Student: The target is a DUF86 domain-containing protein: MKKDDTVYLRHILDAIAQIELYLQGVSREHFLRTKLLQDGVVRQLEIIGEASRNLSDELRQRHPEVPWSQIISLRNRVIHAYFNVSVEIVWEIAQNDLPVLRSQIKSILTELAGS

The starting minibinder is: GKEEIAAELRALIDSDDPEKARQIVDLFKANGIHMAFLLFEIVTALASGDKSSEELVALFEDYYDENQ

Backbone model:
């Protein structure tokens, strides 16, 4: 277990918390029409992907319940074509996938603290 | 099941329809596939052209096999 894993796991949680803050009180319609919110959330998703890439292979292999490959691919994604569809999917990530990821990352941190 | 969804996905990826990204989202939604991370990877890779249709279908198949 690499000692740096805890740092990157906390980076993931911090980025999720930042997205939750950006979207506090924000409706789907408001998000879809507001470029600043879209850009802010996409930036945080890229941070989550990069932090996940920096985790040790051992940690990722121990936790196959997390879709690491899909999450890592969030880094360096540029929304060009299919922009409207892509931002709709970003909203769905924030609403549906990030709460699950937050719970999974918290569970991993608890496991590491007890070992 | 998986084979039918994969065949429909491949057909959409290979089409020239400008609405194909929306159609892929609709396909997954109609089949109860809820992981938006996967949809985002497929749609953005489709837009950039950095993955073949075989690679994109494999991403779906790997997800499906692991989430049975």
């Amino acid at each position: 277990m690499k000692k740096d894993d805890t740092v990157y796991l906390r980076h993931i949680l911090d980025a999720i918390a930042q997205i939750e803050l950006y979207l506090q009180g924000v409706s789907r319609e408001h998000f879809l029409r507001t470029k600043l919110l879209q850009d802010g959330v996409v930036r945080q998703l890229e941070i989550i992907g990069e932090a996940s890439r920096n985790l040790s292979d051992e940690l990722r292999q121990r936790h196959p319940e997390v879709p690491w490959s899909q999450i890592i691919s969030l880094r360096n994604r540029v929304i060009h074509a299919y922009f409207n569809v892509s931002v709709e999917i970003v909203w769905e990530i924030a609403q549906n996938d990030l709460p699950v990821l937050r719970s999974q990352i918290k569970s991993i941190l608890t496991e590491l603290a007890g070992s | 099941g998986k084979e039918e969804i994969a065949a429909e996905l491949r057909a959409l990826i290979d089409s020239d329809d400008p609405e194909k990204a929306r159609q892929i989202v609709d396909l997954f939604k109609a089949n109860g596939i809820h992981m938006a991370f996967l949809l985002f990877e497929i749609v953005t890779a489709l837009a950039s052209g950095d993955k073949s249709s075989e690679e994109l279908v494999a991403l779906f198949e790997d997800y499906y096999d692991e989430n049975q």

All structures and binding changes discussed here are computational predictions, not observations.

What does mutating binder Phe40 to Leu do to the strength of the complex?

Tutor: It is predicted to weaken it. Phe40, on helix 3, lies against target Leu74, Arg77, Ile79, Ile89, Val90 and Ile93. Leucine keeps only Ile89 and Ile93 while adding Ser86, so it probably underfills this largely hydrophobic patch. The starting design remains the reference, our best so far.

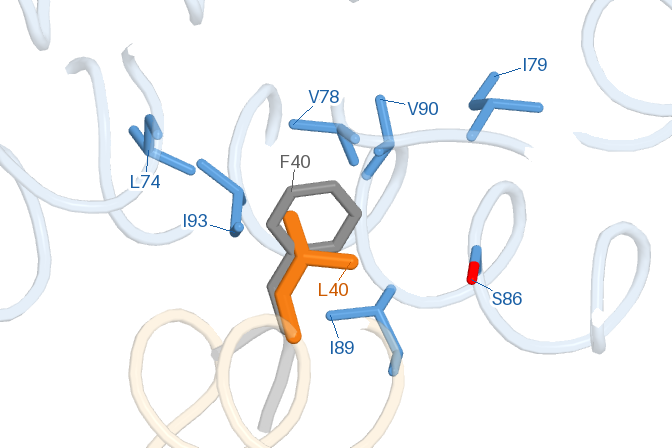
Binder Phe40 to Leu, with the old side chain gray, the new one orange, and target residues including Leu74, Ile89 and Ile93 blue. Each close-up shows one of several predicted models, with close polar atoms joined by dashes; the text goes by what most predictions agree on, which may be fewer bonds.

Student: What is the expected affinity change for Ala47 to Ile?

Tutor: A large decrease. Ala47, on helix 3, sits against target Ala81 and Tyr82, and the mutant cannot be placed reliably. A branched side chain may simply lack room there.

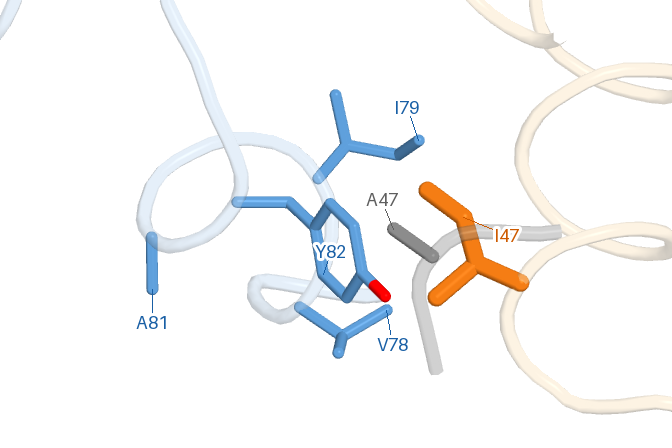
Ala47 to Ile, near target Ala81 and Tyr82.

Student: Is the mutant with Met35 to Ser and Thr44 to Ser a stronger binder than the reference?

Tutor: Yes, it is predicted to be stronger, and becomes the reference. Loop residue 35 gives up packing against target Pro67 and Gln70, now just grazing Gln70. On helix 3, residue 44 moves its hydrogen bond from target Arg77 to Asn76. Smaller polar side chains may fit more easily, but neither mutation can be credited alone.

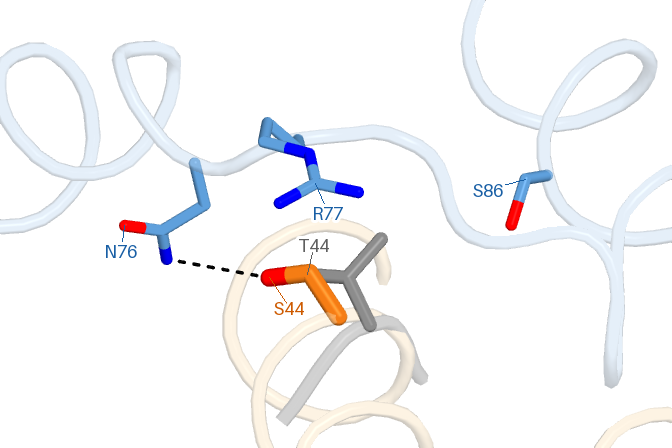
Thr44 to Ser, near target Asn76 and Arg77.

Student: Would Glu41 to Gln make binding worse or better?

Tutor: Better, as modelled, so Gln41 joins the reference. On helix 3, glutamate only rests against target Ser73. Glutamine hydrogen-bonds to Ser69 and Ser73 and touches Gln70, while the backbones of binder Ala36 and Phe37 regain hydrogen bonds to target Asp97. A neutral amide, both donor and acceptor, plausibly suits this polar patch.

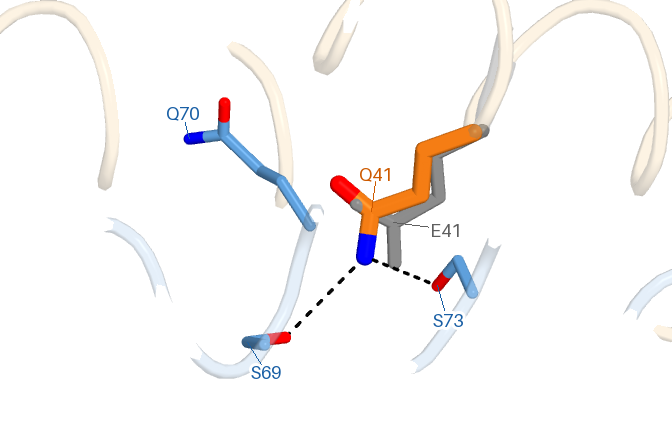
Glu41 to Gln, with target Ser69, Gln70 and Ser73.

Student: Choose one label for Lys20 to Met with Arg22 to Lys: beneficial, detrimental or neutral.

Tutor: Strongly detrimental, by prediction. On helix 2, Lys20 contacts target Tyr82, while Arg22 contacts Val85 and forms a salt bridge with Glu88. The replacements hardly reach Tyr82 and Val85, and the bridge disappears even though lysine keeps the charge. Either mutation could be responsible.

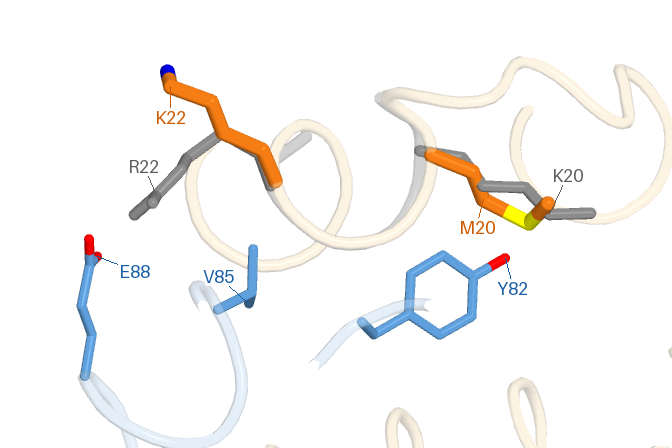
Lys20 to Met and Arg22 to Lys, with target Tyr82, Val85 and Glu88.

Student: What does Glu3 to Gln do to the strength of the complex?

Tutor: Nothing notable is predicted. This helix 1 position has no lasting target contact with either side chain, and the reference keeps Glu3.

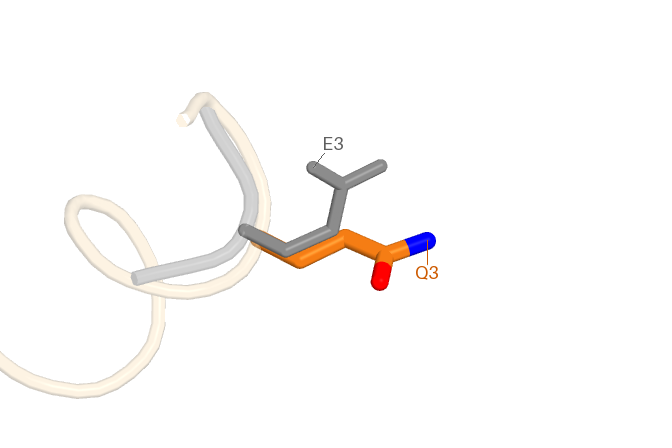
Glu3 to Gln, with no target residue close enough to draw.

Student: What affinity change is expected for Ala36 to Ser?

Tutor: None to speak of, so Ala36 stays. At the start of helix 3, both small residues fit against target Glu92 and Ile93. The backbone hydrogen bond from this position to target Asp97 goes, without evident cost.

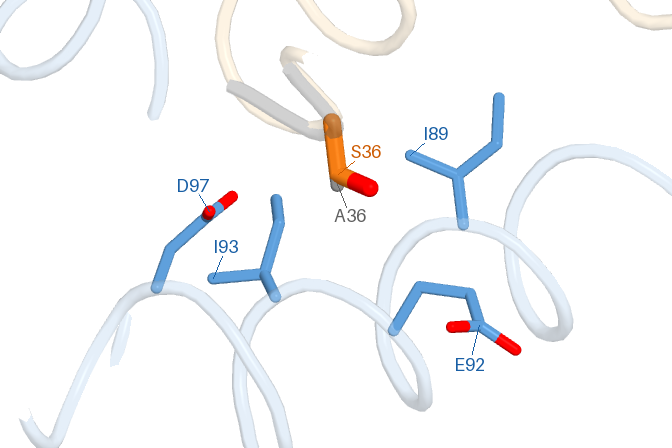
Ala36 to Ser, beside target Glu92, Ile93 and Asp97.

Student: Does Phe40 to Leu, made in the current reference, give a stronger binder?

Tutor: No, it is again predicted to be weaker. Leucine loses target Ser73, Leu74 and Val78 while picking up Ser86, and the binder's backbone bonds to target Asp97 vanish. The ring seems to span a surface that leucine cannot.

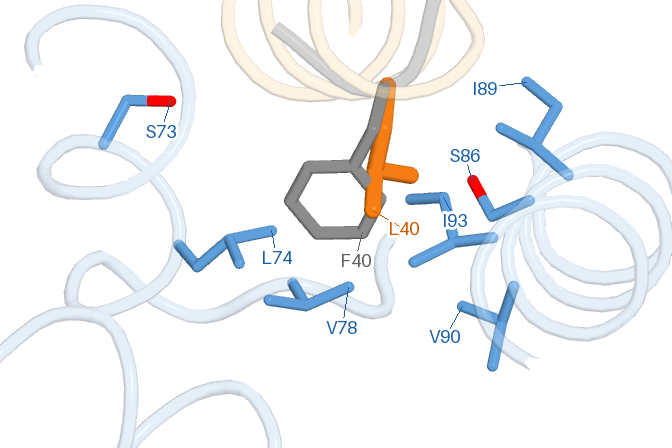
Phe40 to Leu, amid target Leu74, Val78, Ser86 and Ile89.

Student: Hypothetically, would Arg22 to Tyr with Ser48 to Leu bind worse or better?

Tutor: Much worse, in the prediction. Tyrosine meets target Asn84 and Val85 but cannot replace the salt bridge to Glu88. Residue 48, on helix 3, goes from skimming target Ile79 to packing against Val78. The missing charge pair is a plausible cause, though not an isolated one.

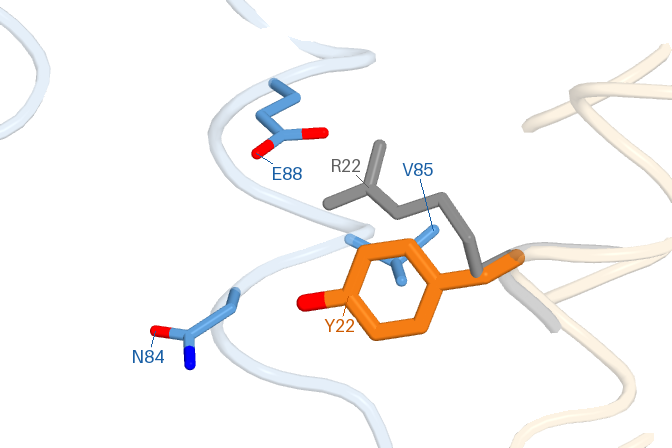
Arg22 to Tyr, near target Asn84, Val85 and Glu88.

Student: Is Arg22 to His with Phe40 to Tyr beneficial, detrimental or neutral?

Tutor: Detrimental, as computed. Histidine keeps target Val85 but loses the Glu88 bridge. Tyrosine retains the ring's hydrophobic contacts and hydrogen-bonds to the backbone of target Asn76. The cost could come from the lost bridge, from burying a hydroxyl, or both.

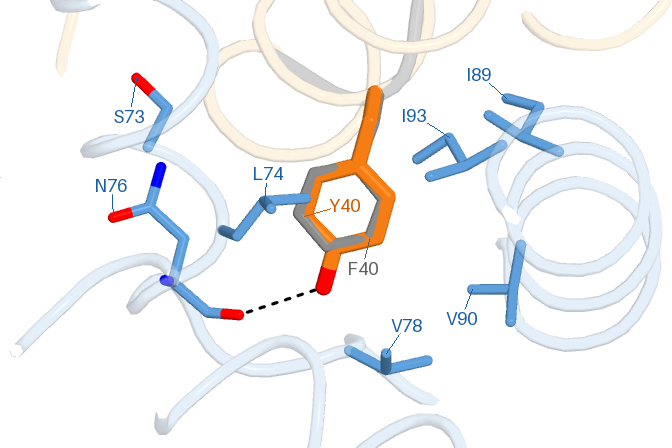
Phe40 to Tyr, with target Leu74, Asn76 and Ile93.

Student: Does binding get worse or better with Ala36 to Arg?

Tutor: Most likely neither, by prediction, so the reference stands. Arginine keeps target Glu92 and Ile93, reaches Asn96 and forms a salt bridge with Asp97. However, binder Phe37 loses its backbone bond to that aspartate, and binder Val25 and Leu39 leave target Ile89. Gains and losses may cancel.

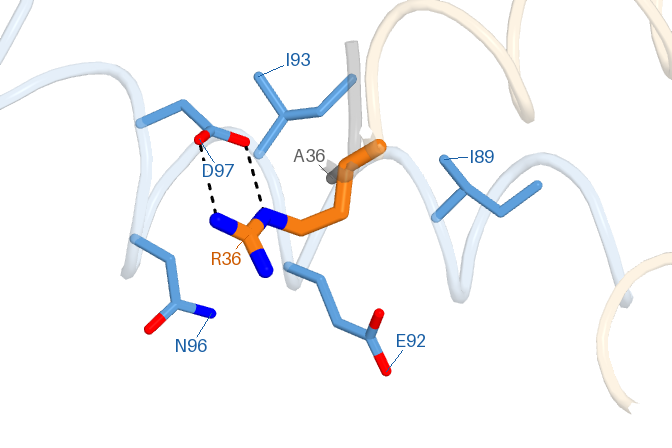
Ala36 to Arg, with target Glu92, Asn96 and Asp97.

Student: What do Pro18 to Trp and Phe37 to Trp together do to the complex?

Tutor: They are predicted to weaken it greatly. Loop residue 18 only brushes target Tyr82 either way. On helix 3, Trp37 keeps phenylalanine's target neighbors, including Ile71, Leu74 and Leu98, and adds Leu101, but the backbone bonds to Asp97 are lost. The larger ring may displace the helix, or losing proline may loosen the loop.

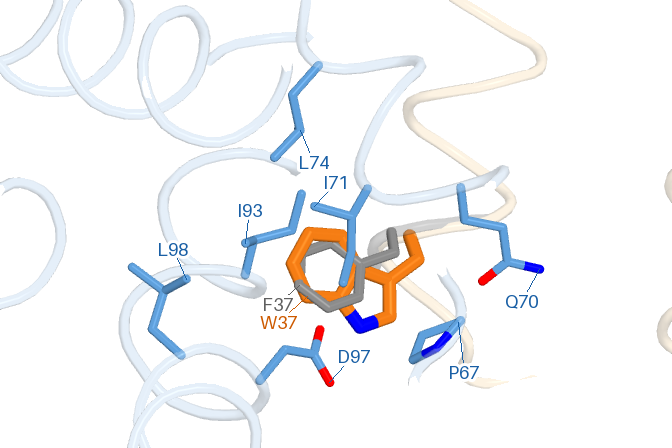
Phe37 to Trp, among target Ile71, Leu74, Asp97 and Leu98.

Student: What is the expected affinity change for Leu46 to Ile with Tyr63 to Phe?

Tutor: Essentially none, and neither is kept. Residue 46, on helix 3, still leans on target Tyr82, and residue 63, on helix 4, still scarcely meets target Gln70. Both are conservative changes that preserve their contacts.

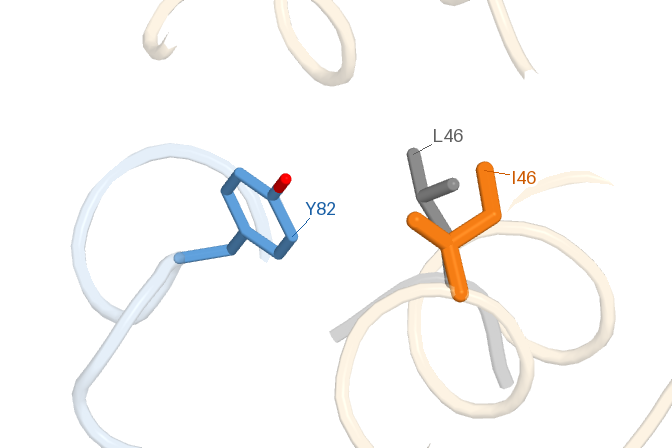
Leu46 to Ile, beside target Tyr82.

Student: Is the Ala36 to Leu mutant stronger than the reference?

Tutor: No, it is predicted to be far weaker. Alanine fits against target Glu92 and Ile93, whereas leucine yields no trustworthy bound arrangement. Size alone cannot explain this, since arginine is tolerated. Perhaps leucine's branching crowds a spot that a slender, flexible chain can escape.

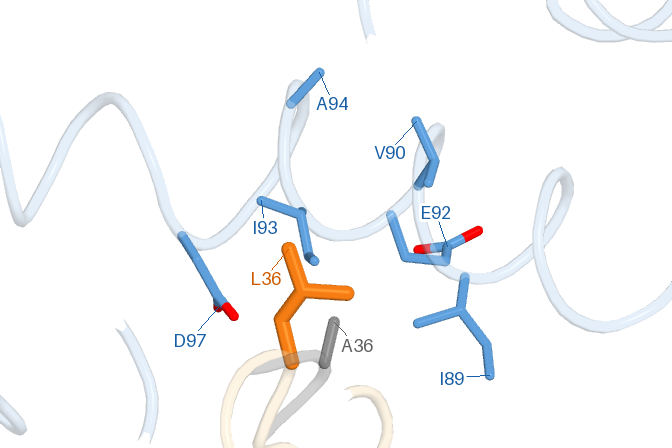
Ala36 to Leu laid onto the earlier design's pose, near target Glu92, Ile93 and Asp97.

Student: Would Leu39 to Val make this binder worse or better?

Tutor: Worse, as modelled. Both residues touch target Ile89 from helix 3, though binder Gln41 loses its hydrogen bond to target Ser73. The contacts explain little here; valine's lower helix propensity might contribute.

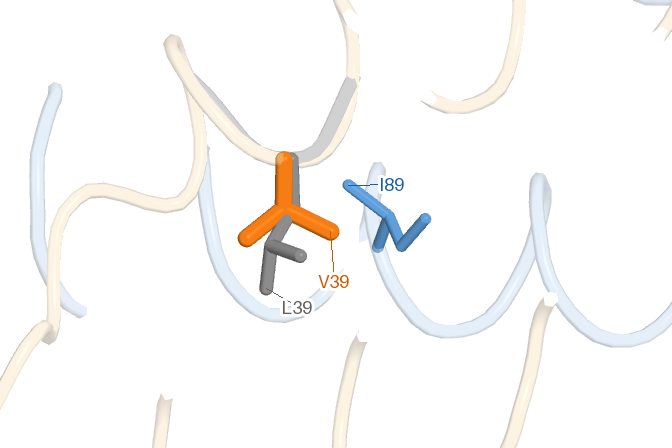
Leu39 to Val, beside target Ile89.

Student: Which label fits Leu38 to Ala with Ser44 to Asp: beneficial, detrimental or neutral?

Tutor: Detrimental, by prediction. On helix 3, residue 38 goes from grazing target Gln70 to making a backbone hydrogen bond with it. Asp44 keeps the bond to target Asn76 and adds Val78. Yet target Ser73 loses its contact with binder Phe40 and its bond to binder Gln41. A partly buried charge may be costly, but the two effects cannot be separated.

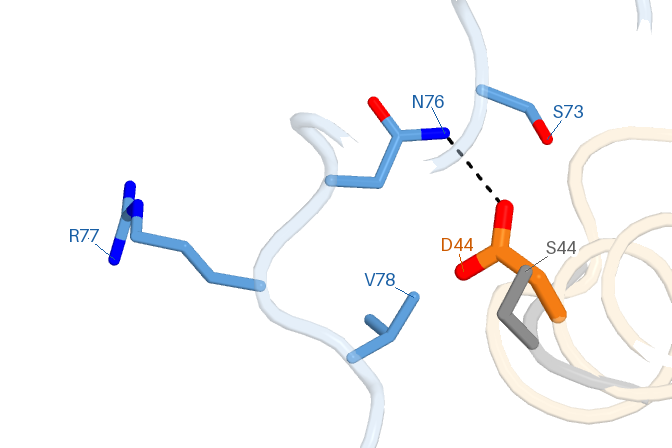
Ser44 to Asp, near target Ser73, Asn76 and Val78.

Student: Can you tell me whether binding gets worse or better with Leu38 to Phe and Leu39 to Gln?

Tutor: Most likely better, the predictions say, and this becomes the reference. Where leucine hardly reaches target Gln70, Phe38 packs against it and makes a backbone hydrogen bond, and binder Tyr63 closes in too. Gln39 keeps the contact with target Ile89. Tighter packing around Gln70 may explain the gain, although neither mutation is tested alone.

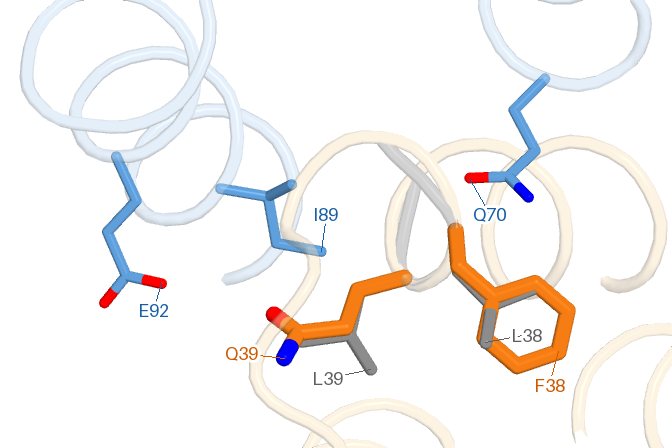
Leu38 to Phe and Leu39 to Gln, with target Gln70, Ile89 and Glu92.

Student: What does Leu46 to Tyr do to the strength of the complex?

Tutor: It weakens the modelled complex. Tyrosine keeps leucine's contact with target Tyr82 and adds a hydrogen bond, but binder Lys20 and Val43 lose hold of that ring, and binder Phe38 stops packing against target Gln70. The new bond apparently does not repay the disturbed packing.

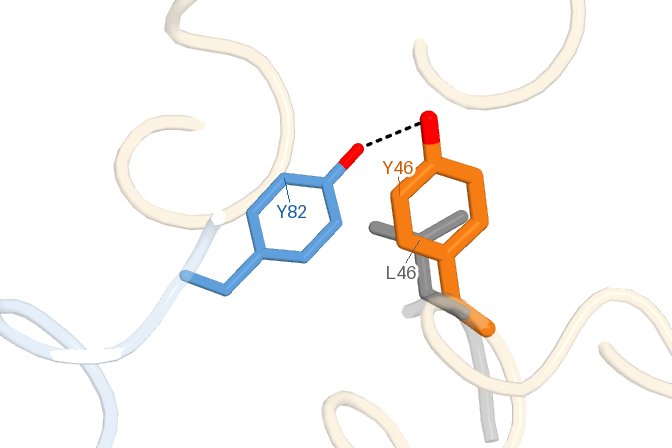
Leu46 to Tyr, beside target Tyr82.

Student: What affinity change is expected for Ala36 to Leu with Phe38 to Leu?

Tutor: A large decrease. Residue 36 leaves target Glu92, Ile93 and Asp97 for Glu88, residue 38 loses target Gln70, and binder Phe37 loses its bond to Asp97. This suggests a shifted binder. Leu36 is a likely culprit, given its effect alone, though Leu38 may contribute.

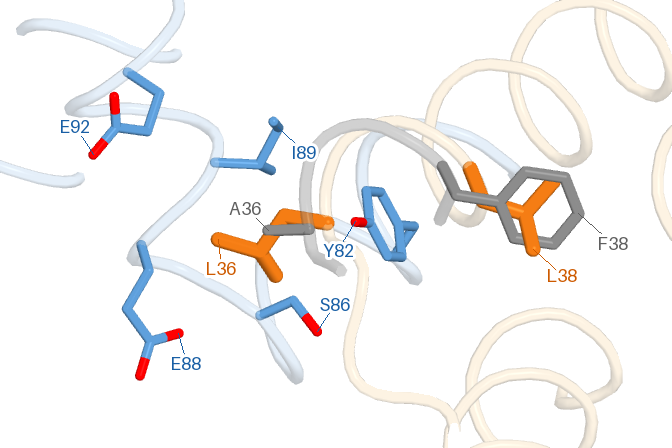
Ala36 to Leu and Phe38 to Leu, with the old binder laid onto the new pose, near target Glu88, Ile89 and Glu92.

Student: Which design is best overall?

Tutor: The one carrying Met35 to Ser, Leu38 to Phe, Leu39 to Gln, Glu41 to Gln and Thr44 to Ser. It is predicted to bind far better than the start, with a confidently modelled interface.

Its sequence is: GKEEIAAELRALIDSDDPEKARQIVDLFKANGIHSAFFQFQIVSALASGDKSSEELVALFEDYYDENQ

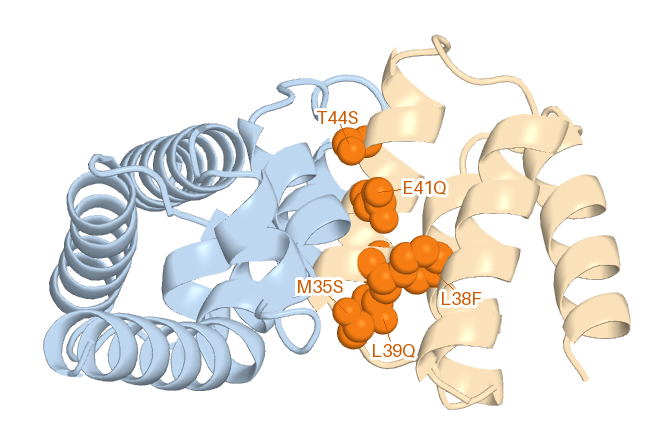
The whole final complex, target pale blue and binder pale orange, with side chains that differ from the start as orange spheres.

Student: What does this target want from a binder?

Tutor: The predictions favor a helix with Phe37 and Phe40 covering the hydrophobic surface around target Leu74 and Ile93, and with backbone hydrogen bonds from binder residues 36 and 37 to target Asp97. Around target Gln70 and Ser73, they favor neutral glutamine over glutamate at binder position 41. Binder Ser35 with Ser44, and Phe38 with Gln39, are supported only as pairs.

They also favor surrounding target Tyr82 with binder Lys20, Val43, an aliphatic residue at 46 and a small one at 47. Binder Arg22 seems worth keeping for its bridge to target Glu88, as every mutant replacing it fares worse, though each carries a second mutation.

On the binder, they disfavor leucine at 36 or 40, valine at 39, tyrosine at 46 and isoleucine at 47. Tryptophan at 37 and aspartate at 44 are suspect from paired mutations only. An added hydrogen bond or salt bridge does not reliably improve predicted binding when existing contacts are lost alongside it.